The target is a bacterial DapH/DapD/GlmU-related protein, or possibly one domain of it: MNHPVVLRTLRPSAEIAIGEDVGISGASICAATSITIGDGTLLGANVSIVDTDFHPIESAARRYSSMPDPSEHDKVTIGPNVFIGTNTIVLKGSSIGEGSVVGAGSVIKGKFPPRSIIAGNPARVIRQFSVGDSTAHEHRVDQVGER

The starting design is a 75-residue minibinder: SRPSAEVTETENGVSVRRKGPGARKINLTYDPDENTLIIPAEDFEAFRKILKSFKLSLFPSSPRELVEALKEAAQ

In silico complex, binder last:
């Protein structure tokens, strides 16, 4: 798939930071606040990363509503050495800890620990790796960030 | 110290050509109204190398600032 890399900011104060040695097979990154991607991370084809809903969730006239006010809680942080599988969507307020692997077609909402296998819609921690972290434990993070 | 690439304004954005064997243009589309920069997927790695040659990076920045920095670095 030859989808382009699309970088967009929606406000003068919005920022995108892409670390060193990040590989992108065609992804859309759209920031209203801040999106940060750590060094050595790989984005599979057709990945979408957004830090805004674009329109208020609770609006009677959504088509004409302005974009929600930015919040520090909206920022998206993707750690270093993360692999994000093809067709994954990363939503506002999410973080993915270093060394994690996200399965293809996932929808990421919430805070995810480092060195984990993460997948699904809504995404969940499948298990944690033991690589380089002797204190790591496998666990489910079913309650993280979901309302 | 010398630029290892050329940057040329185009109707739809900027064109960047690195120096060296197999040099070809990388055509970036930039929409200033939407503050959107579009980089062909096959050219992303080459584009990152060109940024390094200008001592630029994709640090906390916007597409507009990056495009302006590219134009200035090439002058």
């Amino acid at each position: 798939m030859n989808h382009p890399v699309v970088l967009r900011t929606l406000r003068p104060s919005a920022e995108i930071a892409i670390g060193e040695d990040v590989g992108i097979s065609g992804a859309s990154i759209c920031a209203a606040t801040s999106i940060t991607i750590g060094d050595g991370t790989l984005l599979g084809a057709n990945v979408s990363i957004v830090d805004t809903d674009f329109h208020p969730i609770e609006s009677a006239a959504r088509r004409y509503s302005s974009m929600p006010d930015p919040s520090e809680h909206d920022k998206v942080t993707i750690g270093p050495n993360v692999f994000i599988g093809t067709n994954t969507i990363v939503l506002k307020g999410s973080s993915i800890g270093e060394g994690s692997v996200v399965g293809a077609g996932s929808v990421i909402k919430g805070k995810f620990p480092p060195r984990s296998i993460i997948a699904g819609n809504p995404a969940r921690v499948i298990r944690q790796f033991s690589v380089g972290d002797s204190t790591a434990h496998e666990h489910r993070v079913d309650q993280v960030g979901e309302r | 110290s010398r630029p290892s690439a050329e940057v040329t304004e185009t109707e739809n954005g900027v064109s960047v050509r690195r120096k060296g064997p197999g040099a070809r243009k990388i055509n970036l589309t930039y929409d200033p109204d939407e503050n959107t920069l579009i980089i062909p997927a096959e050219d992303f790695e080459a584009f990152r190398k060109i940024l390094k040659s200008f001592k630029l990076s994709l640090f906390p920045s916007s597409p507009r600032e990056l495009v302006e920095a590219l134009k200035e670095a090439a002058q």

The site lies near the target's N-terminus. The binder's fourth strand pairs with a target strand, making backbone hydrogen bonds from Asn35, Leu37 and Ile39 to the target's Thr9, Leu7 and Val5. The binder's first helix sits against the target's Val5, Ile24 and Glu20, and the loop after it runs along target residues 16 to 18. All structures and outcomes here come from computation, not from experiment. Each mutant is built on the best design so far, the working design, and compared with it.

We begin with glutamate 34 to tryptophan. The glutamate packs against the target's Arg8, forming a salt bridge and a backbone hydrogen bond with it. Once the mutation is in place, the binder is predicted to hold the target more loosely. Tryptophan keeps the packing and the hydrogen bond but cannot form the salt bridge. That loss need not be the cause, since a bulky ring may simply suit this loop poorly.

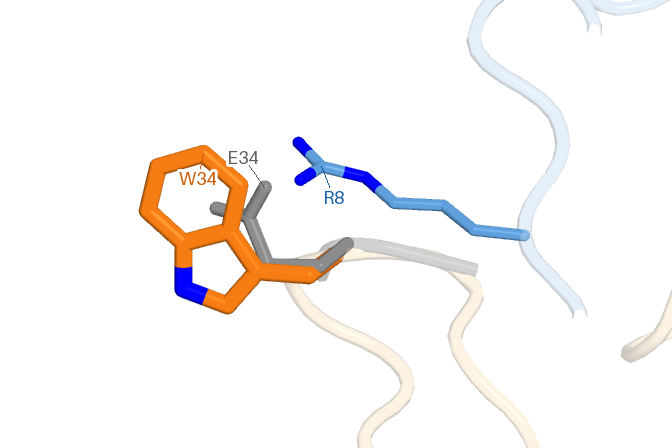
Glutamate 34 to tryptophan beside the target's Arg8, with the old side chain in gray, the new one in orange and target residues in blue. Dashes in these pictures mark polar contacts in a single prediction; only those that persist from model to model count as bonds in the text.

Next come asparagine 35 to aspartate and phenylalanine 59 to lysine. Asn35 hydrogen-bonds to the target's Thr9 through both backbone and side chain, while Phe59 only grazes the target's Ile16 and Ala17. The predicted result for binding is a gain, and this mutant becomes the working design. Asp35 keeps both links to Thr9. Lys59 lies along the target's Ala17, Ile18 and Gly19 and forms a salt bridge with its Asp39. The new charge pair is a plausible explanation, though the two mutations cannot be separated.

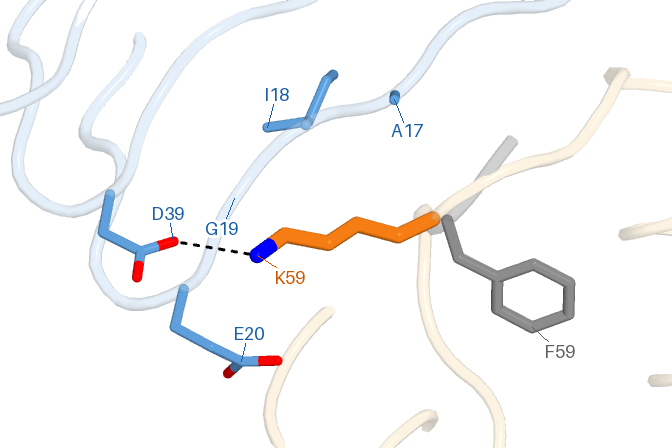
Phenylalanine 59 to lysine, with target residues Ala17 through Glu20 and Asp39.

Another mutant combines phenylalanine 44 to methionine with proline 63 to glutamate. Phe44 rests on the target's Val5 and Ile24, and Pro63 on its Leu7, Arg8 and Thr9. With these mutations, predicted binding comes out far weaker. The model cannot place the binder reliably, so there are no new contacts to read. Giving up an aromatic ring and a rigid helix-starting residue could each be costly.

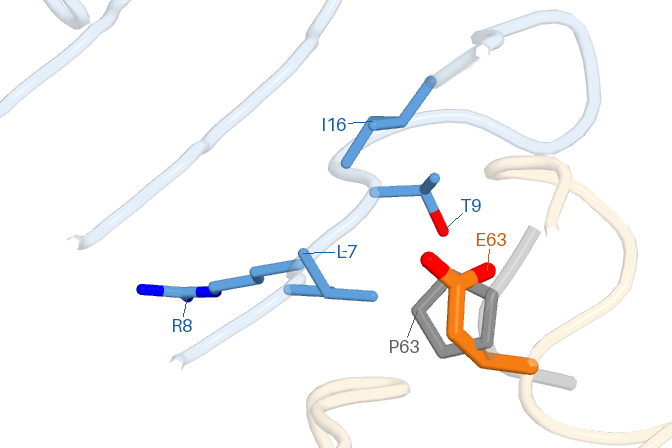
Proline 63 to glutamate, with the target's Leu7, Arg8, Thr9 and Ile16.

On the pairing strand, we have threonine 36 to tyrosine and isoleucine 39 to leucine. Thr36 leans on the target's Arg8, and Ile39 makes the backbone bond to its Val5. The modelled grip neither tightens nor loosens appreciably, and the working design stays. Tyr36 still leans on Arg8, and Leu39 keeps the bond while adding some packing on Val5. Both side chains are comfortable in strands, which may be why the pairing carries on undisturbed.

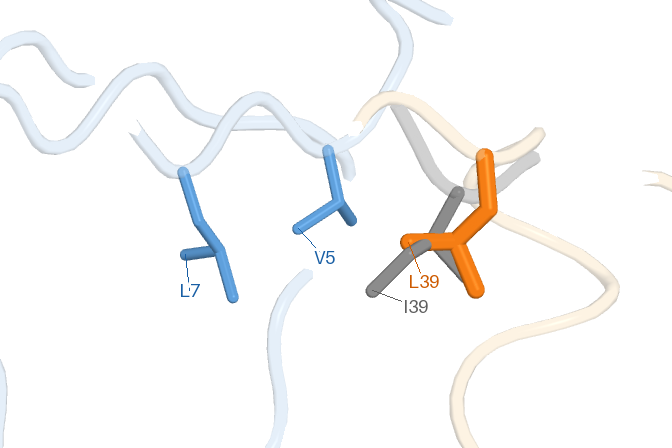
Isoleucine 39 to leucine, with the target's Val5 and Leu7.

Now take alanine 41 to valine and serine 61 to glutamate. Ala41 brushes target residues 3 to 5, Ser25 and Gly26, and Ser61 makes a backbone bond to the target's Ile16. Together, the mutations push predicted binding downward. Val41 packs on the target's Asn2 and Ser25, Glu61 keeps the backbone bond, and the binder's Arg48 gains a hydrogen bond to the backbone of the target's Val22. These contacts don't explain the loss, though either position might prefer a small residue.

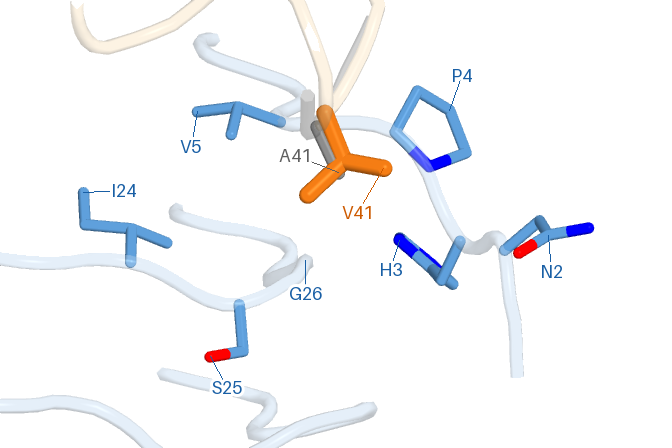
Alanine 41 to valine, with target residues Asn2 through Val5 and Ile24 through Gly26.

The next pair is glutamate 34 to glutamine and leucine 37 to aspartate. Glu34 has its salt bridge to the target's Arg8, and Leu37 pairs backbones with the target's Leu7. For this mutant, the computed strength of binding shrinks. Gln34 trades the salt bridge for hydrogen bonds and packing with Arg8. Asp37 keeps the backbone bond, but the binder's Pro63 comes away from Leu7. Aspartate is the likelier culprit, since it favors strands poorly and puts a charge near a greasy side chain, but it is not tested alone.

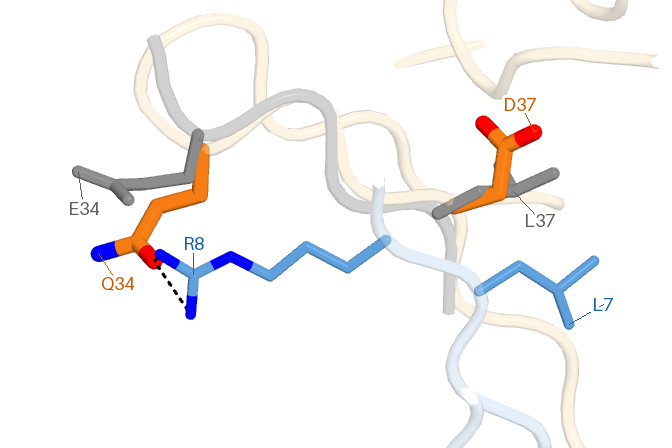
Glutamate 34 to glutamine and leucine 37 to aspartate, with the target's Leu7 and Arg8.

Then come tyrosine 30 to phenylalanine and lysine 59 to arginine. Tyr30 has no lasting contact with the target, while Lys59 lies along target residues 17 to 19 and pairs with Asp39. Once both are adopted, the binder is expected to bind about as before, so neither is kept. Phe30 also stays clear of the target. Arg59 loses touch with Ile18 but preserves the salt bridge, suggesting that either positive side chain will serve.

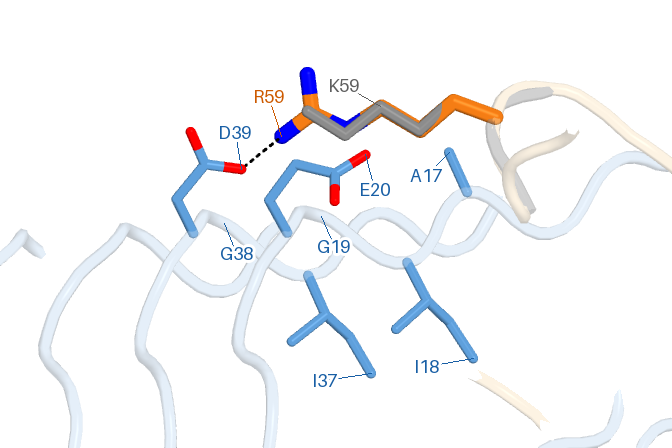
Lysine 59 to arginine, with target residues Ala17 through Glu20 and Ile37 through Asp39.

Back in the first helix, alanine 41 to tyrosine accompanies phenylalanine 44 to methionine. The alanine lightly touches the target's N-terminal stretch, Ser25 and Gly26, and the phenylalanine covers its Val5 and Ile24. The result for predicted binding is a large loss. Tyr41 packs on the target's Asn2 and Ser25, and Met44 still reaches Val5 and Ile24, so the contacts alone reveal little. Both mutants carrying Met44 fare very poorly, hinting that a flexible chain cannot replace the ring, although crowding at 41 could contribute.

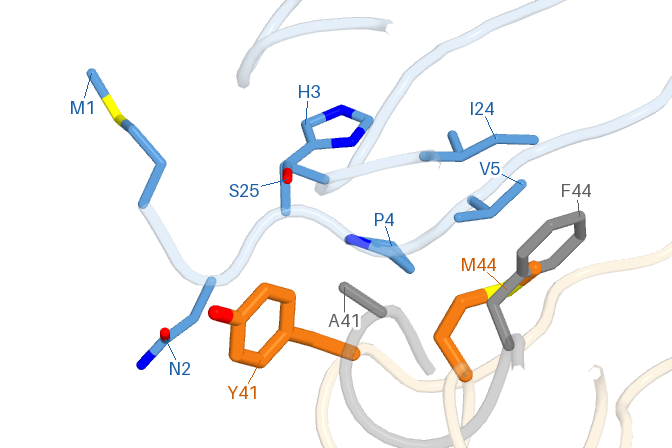
Alanine 41 to tyrosine and phenylalanine 44 to methionine, with target residues Met1 through Val5, Ile24 and Ser25.

Threonine 36 to glutamate changes a residue that packs on the target's Arg8. With this mutation, predicted binding comes out about equal to the working design's, and the threonine stays. Glu36 touches the target's Val6 as well as Arg8, but forms no salt bridge. Placing opposite charges near each other does not guarantee that they pair.

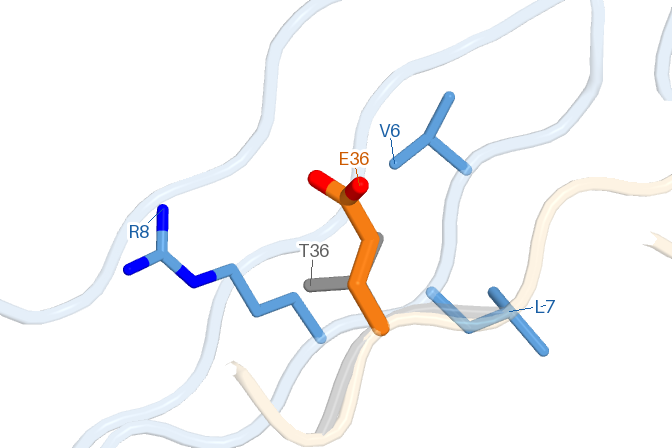
Threonine 36 to glutamate, with the target's Val6, Leu7 and Arg8.

Glutamate 34 to serine shortens the side chain that forms the salt bridge to the target's Arg8. The modelled grip is essentially unchanged, and the mutation is not kept. Ser34 hardly reaches Arg8 or Thr9, and the binder's Pro63 loses its packing on Arg8. The salt bridge therefore seems dispensable, which makes bulk the better explanation for tryptophan's earlier cost.

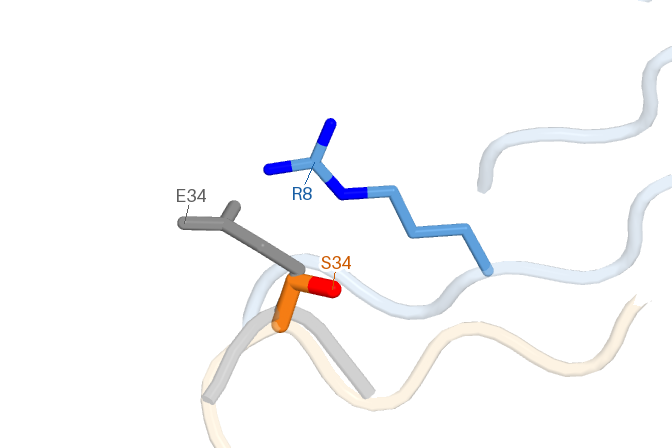
Glutamate 34 to serine, with the target's Arg8.

Next door is aspartate 35 to tryptophan, where the aspartate holds the target's Thr9 by both backbone and side chain. This mutation pushes predicted binding sharply downward. The backbone bond survives, but the side-chain bond disappears, and the binder's Pro63 again leaves Arg8. A short polar group probably suits the threonine in a way that a large ring cannot.

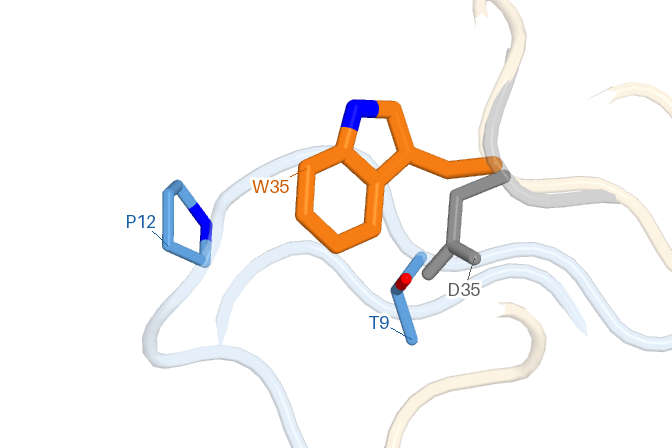
Aspartate 35 to tryptophan, with the target's Thr9 and Pro12.

Phenylalanine 44 to tyrosine is paired with serine 62 to glutamate. Phe44 sits on the target's Val5 and Ile24, while Ser62 just skims its Thr9 and Ala14. For this mutant, the computed strength of binding holds roughly steady, and the working design stands. Tyr44 keeps both hydrophobic contacts, touches the target's Gly23 and hydrogen-bonds to the backbone of its Val22. Glu62 remains peripheral. Retaining the ring appears to be enough, with no clear reward for the extra bond.

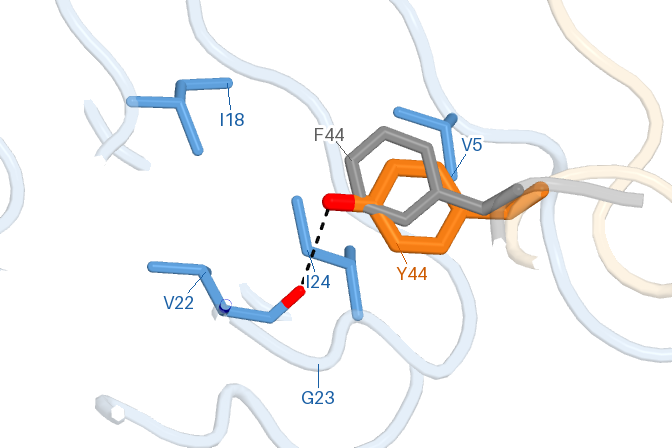
Phenylalanine 44 to tyrosine, with the target's Val5, Ile18, Val22, Gly23 and Ile24.

Phenylalanine 44 to valine changes that same contact with the target's Val5 and Ile24, this time alone. Once it is adopted, the binder is predicted to bind far more loosely. Val44 touches Val5 but no longer reaches Ile24. Alongside the methionine and tyrosine mutants, this suggests that the patch needs a broad aromatic face spanning both residues, and that being hydrophobic is not sufficient.

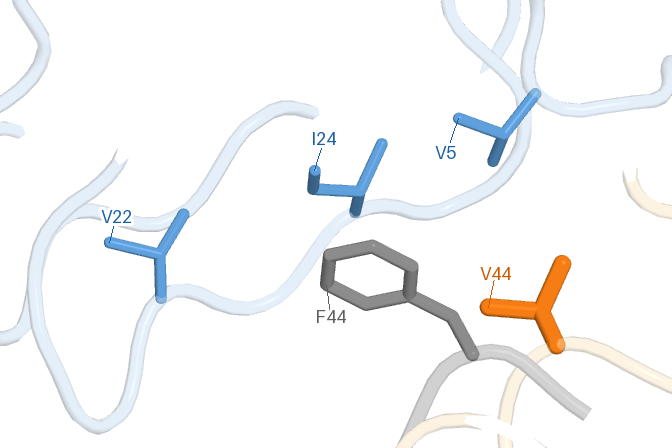
Phenylalanine 44 to valine, with the target's Val5, Val22 and Ile24.

Lysine 59 to arginine now appears by itself, replacing the residue that runs along target residues 17 to 19 and pairs with Asp39. The predicted result is near parity with the working design, so lysine stays. Arginine again keeps Ala17, Gly19 and the salt bridge while letting go of Ile18. The shared positive charge probably makes the two interchangeable here.

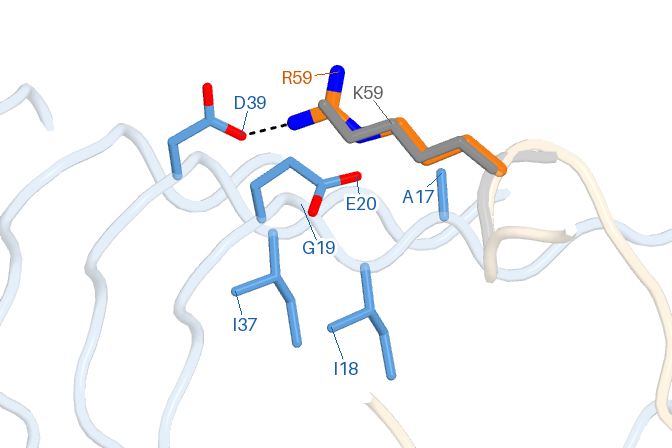
Lysine 59 to arginine, with target residues Ala17 through Glu20, Ile37 and Asp39.

Its neighbor changes in leucine 58 to alanine. Leu58 packs on the target's Ile18 and makes a backbone hydrogen bond with it. With this mutation, predicted binding comes out stronger, and the mutant becomes the working design. Ala58 itself has no lasting target contact. Instead, the binder's Arg48 now packs on Ile18 and hydrogen-bonds to its backbone, and the binder's Ser61 packs on the target's Glu15, although Pro63 leaves Arg8. Trimming the leucine seems to let the surrounding residues settle into a better fit.

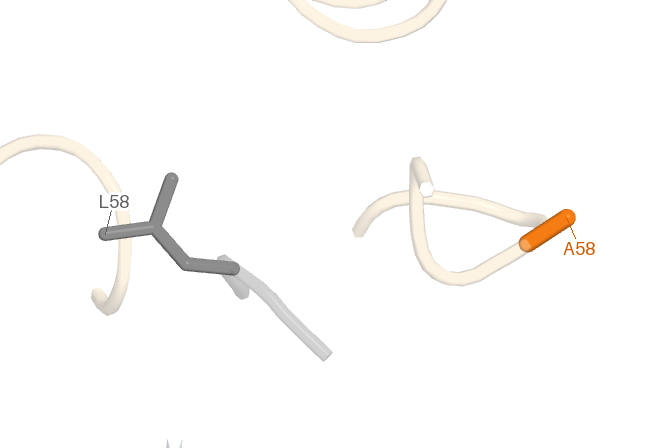
Leucine 58 to alanine, with the old binder laid onto the new pose and no target residue close enough to be drawn.

On this new background come aspartate 35 to glutamate and proline 63 to glutamine. Asp35 has its backbone and side-chain bonds to the target's Thr9, and Pro63 rests on its Leu7. The modelled grip loosens greatly. Gln63 still touches Leu7, but Glu35, like tryptophan before it, retains only the backbone bond. The longer side chain may overshoot Thr9, though losing proline's rigidity could also matter.

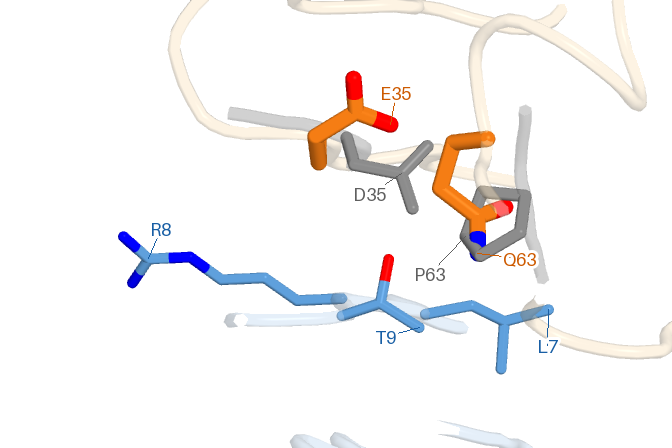
Aspartate 35 to glutamate and proline 63 to glutamine, with the target's Leu7, Arg8 and Thr9.

Threonine 36 to glutamate returns, with the threonine still packed on the target's Arg8. The mutation moves predicted binding essentially nowhere and is not kept. Glu36 once more touches the target's Val6 and Arg8 without a salt bridge, so this position seems tolerant on either background.

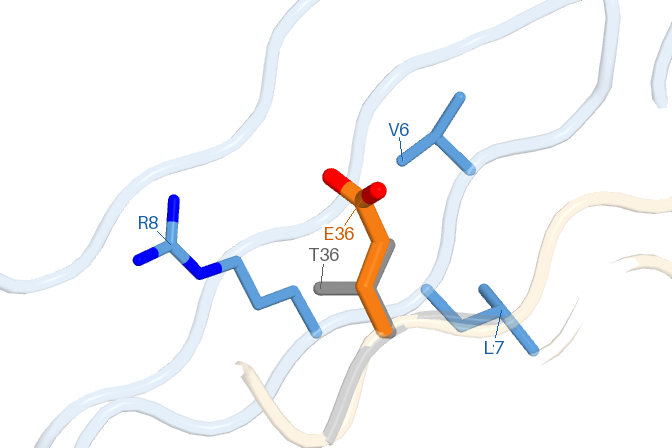
Threonine 36 to glutamate in the Ala58 design, with the target's Val6, Leu7 and Arg8.

The best design overall carries asparagine 35 to aspartate, leucine 58 to alanine and phenylalanine 59 to lysine. It has a confidently modelled interface and is predicted to bind far better than the start.

Its sequence is: SRPSAEVTETENGVSVRRKGPGARKINLTYDPDEDTLIIPAEDFEAFRKILKSFKLSAKPSSPRELVEALKEAAQ

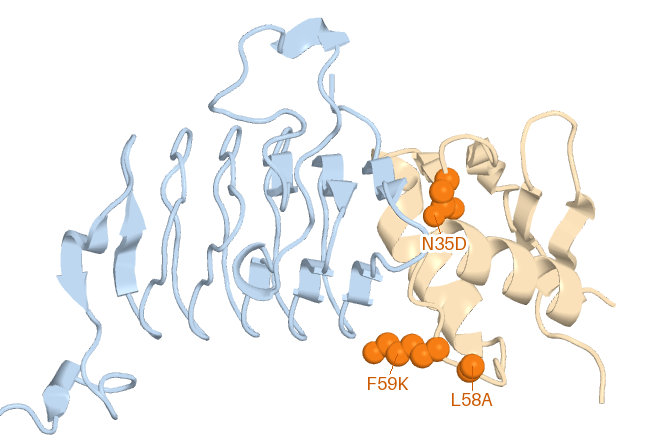
The final complex, with the target in pale blue, the binder in pale orange and the side chains that differ from the start as orange spheres.

So what does this target want? The predictions favor a binder strand that pairs through positions 35, 37 and 39 with the target's Thr9, Leu7 and Val5, with a short polar side chain at 35 to hydrogen-bond to Thr9. They favor an aromatic ring at 44 across the target's Val5 and Ile24, and alanine at 58, with the binder's Arg48 against the target's Ile18. Lysine and arginine do equally well at 59, although the salt bridge to the target's Asp39 is not among the final design's steady contacts. Position 36 is forgiving, and 34 can do without its charge.

The clearest things to avoid are tryptophan at 34 or 35 and a small side chain at 44. On the weaker evidence of paired mutations, the predictions also favor keeping Leu37 and Pro63, leaving 41 and 61 small, and avoiding glutamate at 35 and methionine at 44.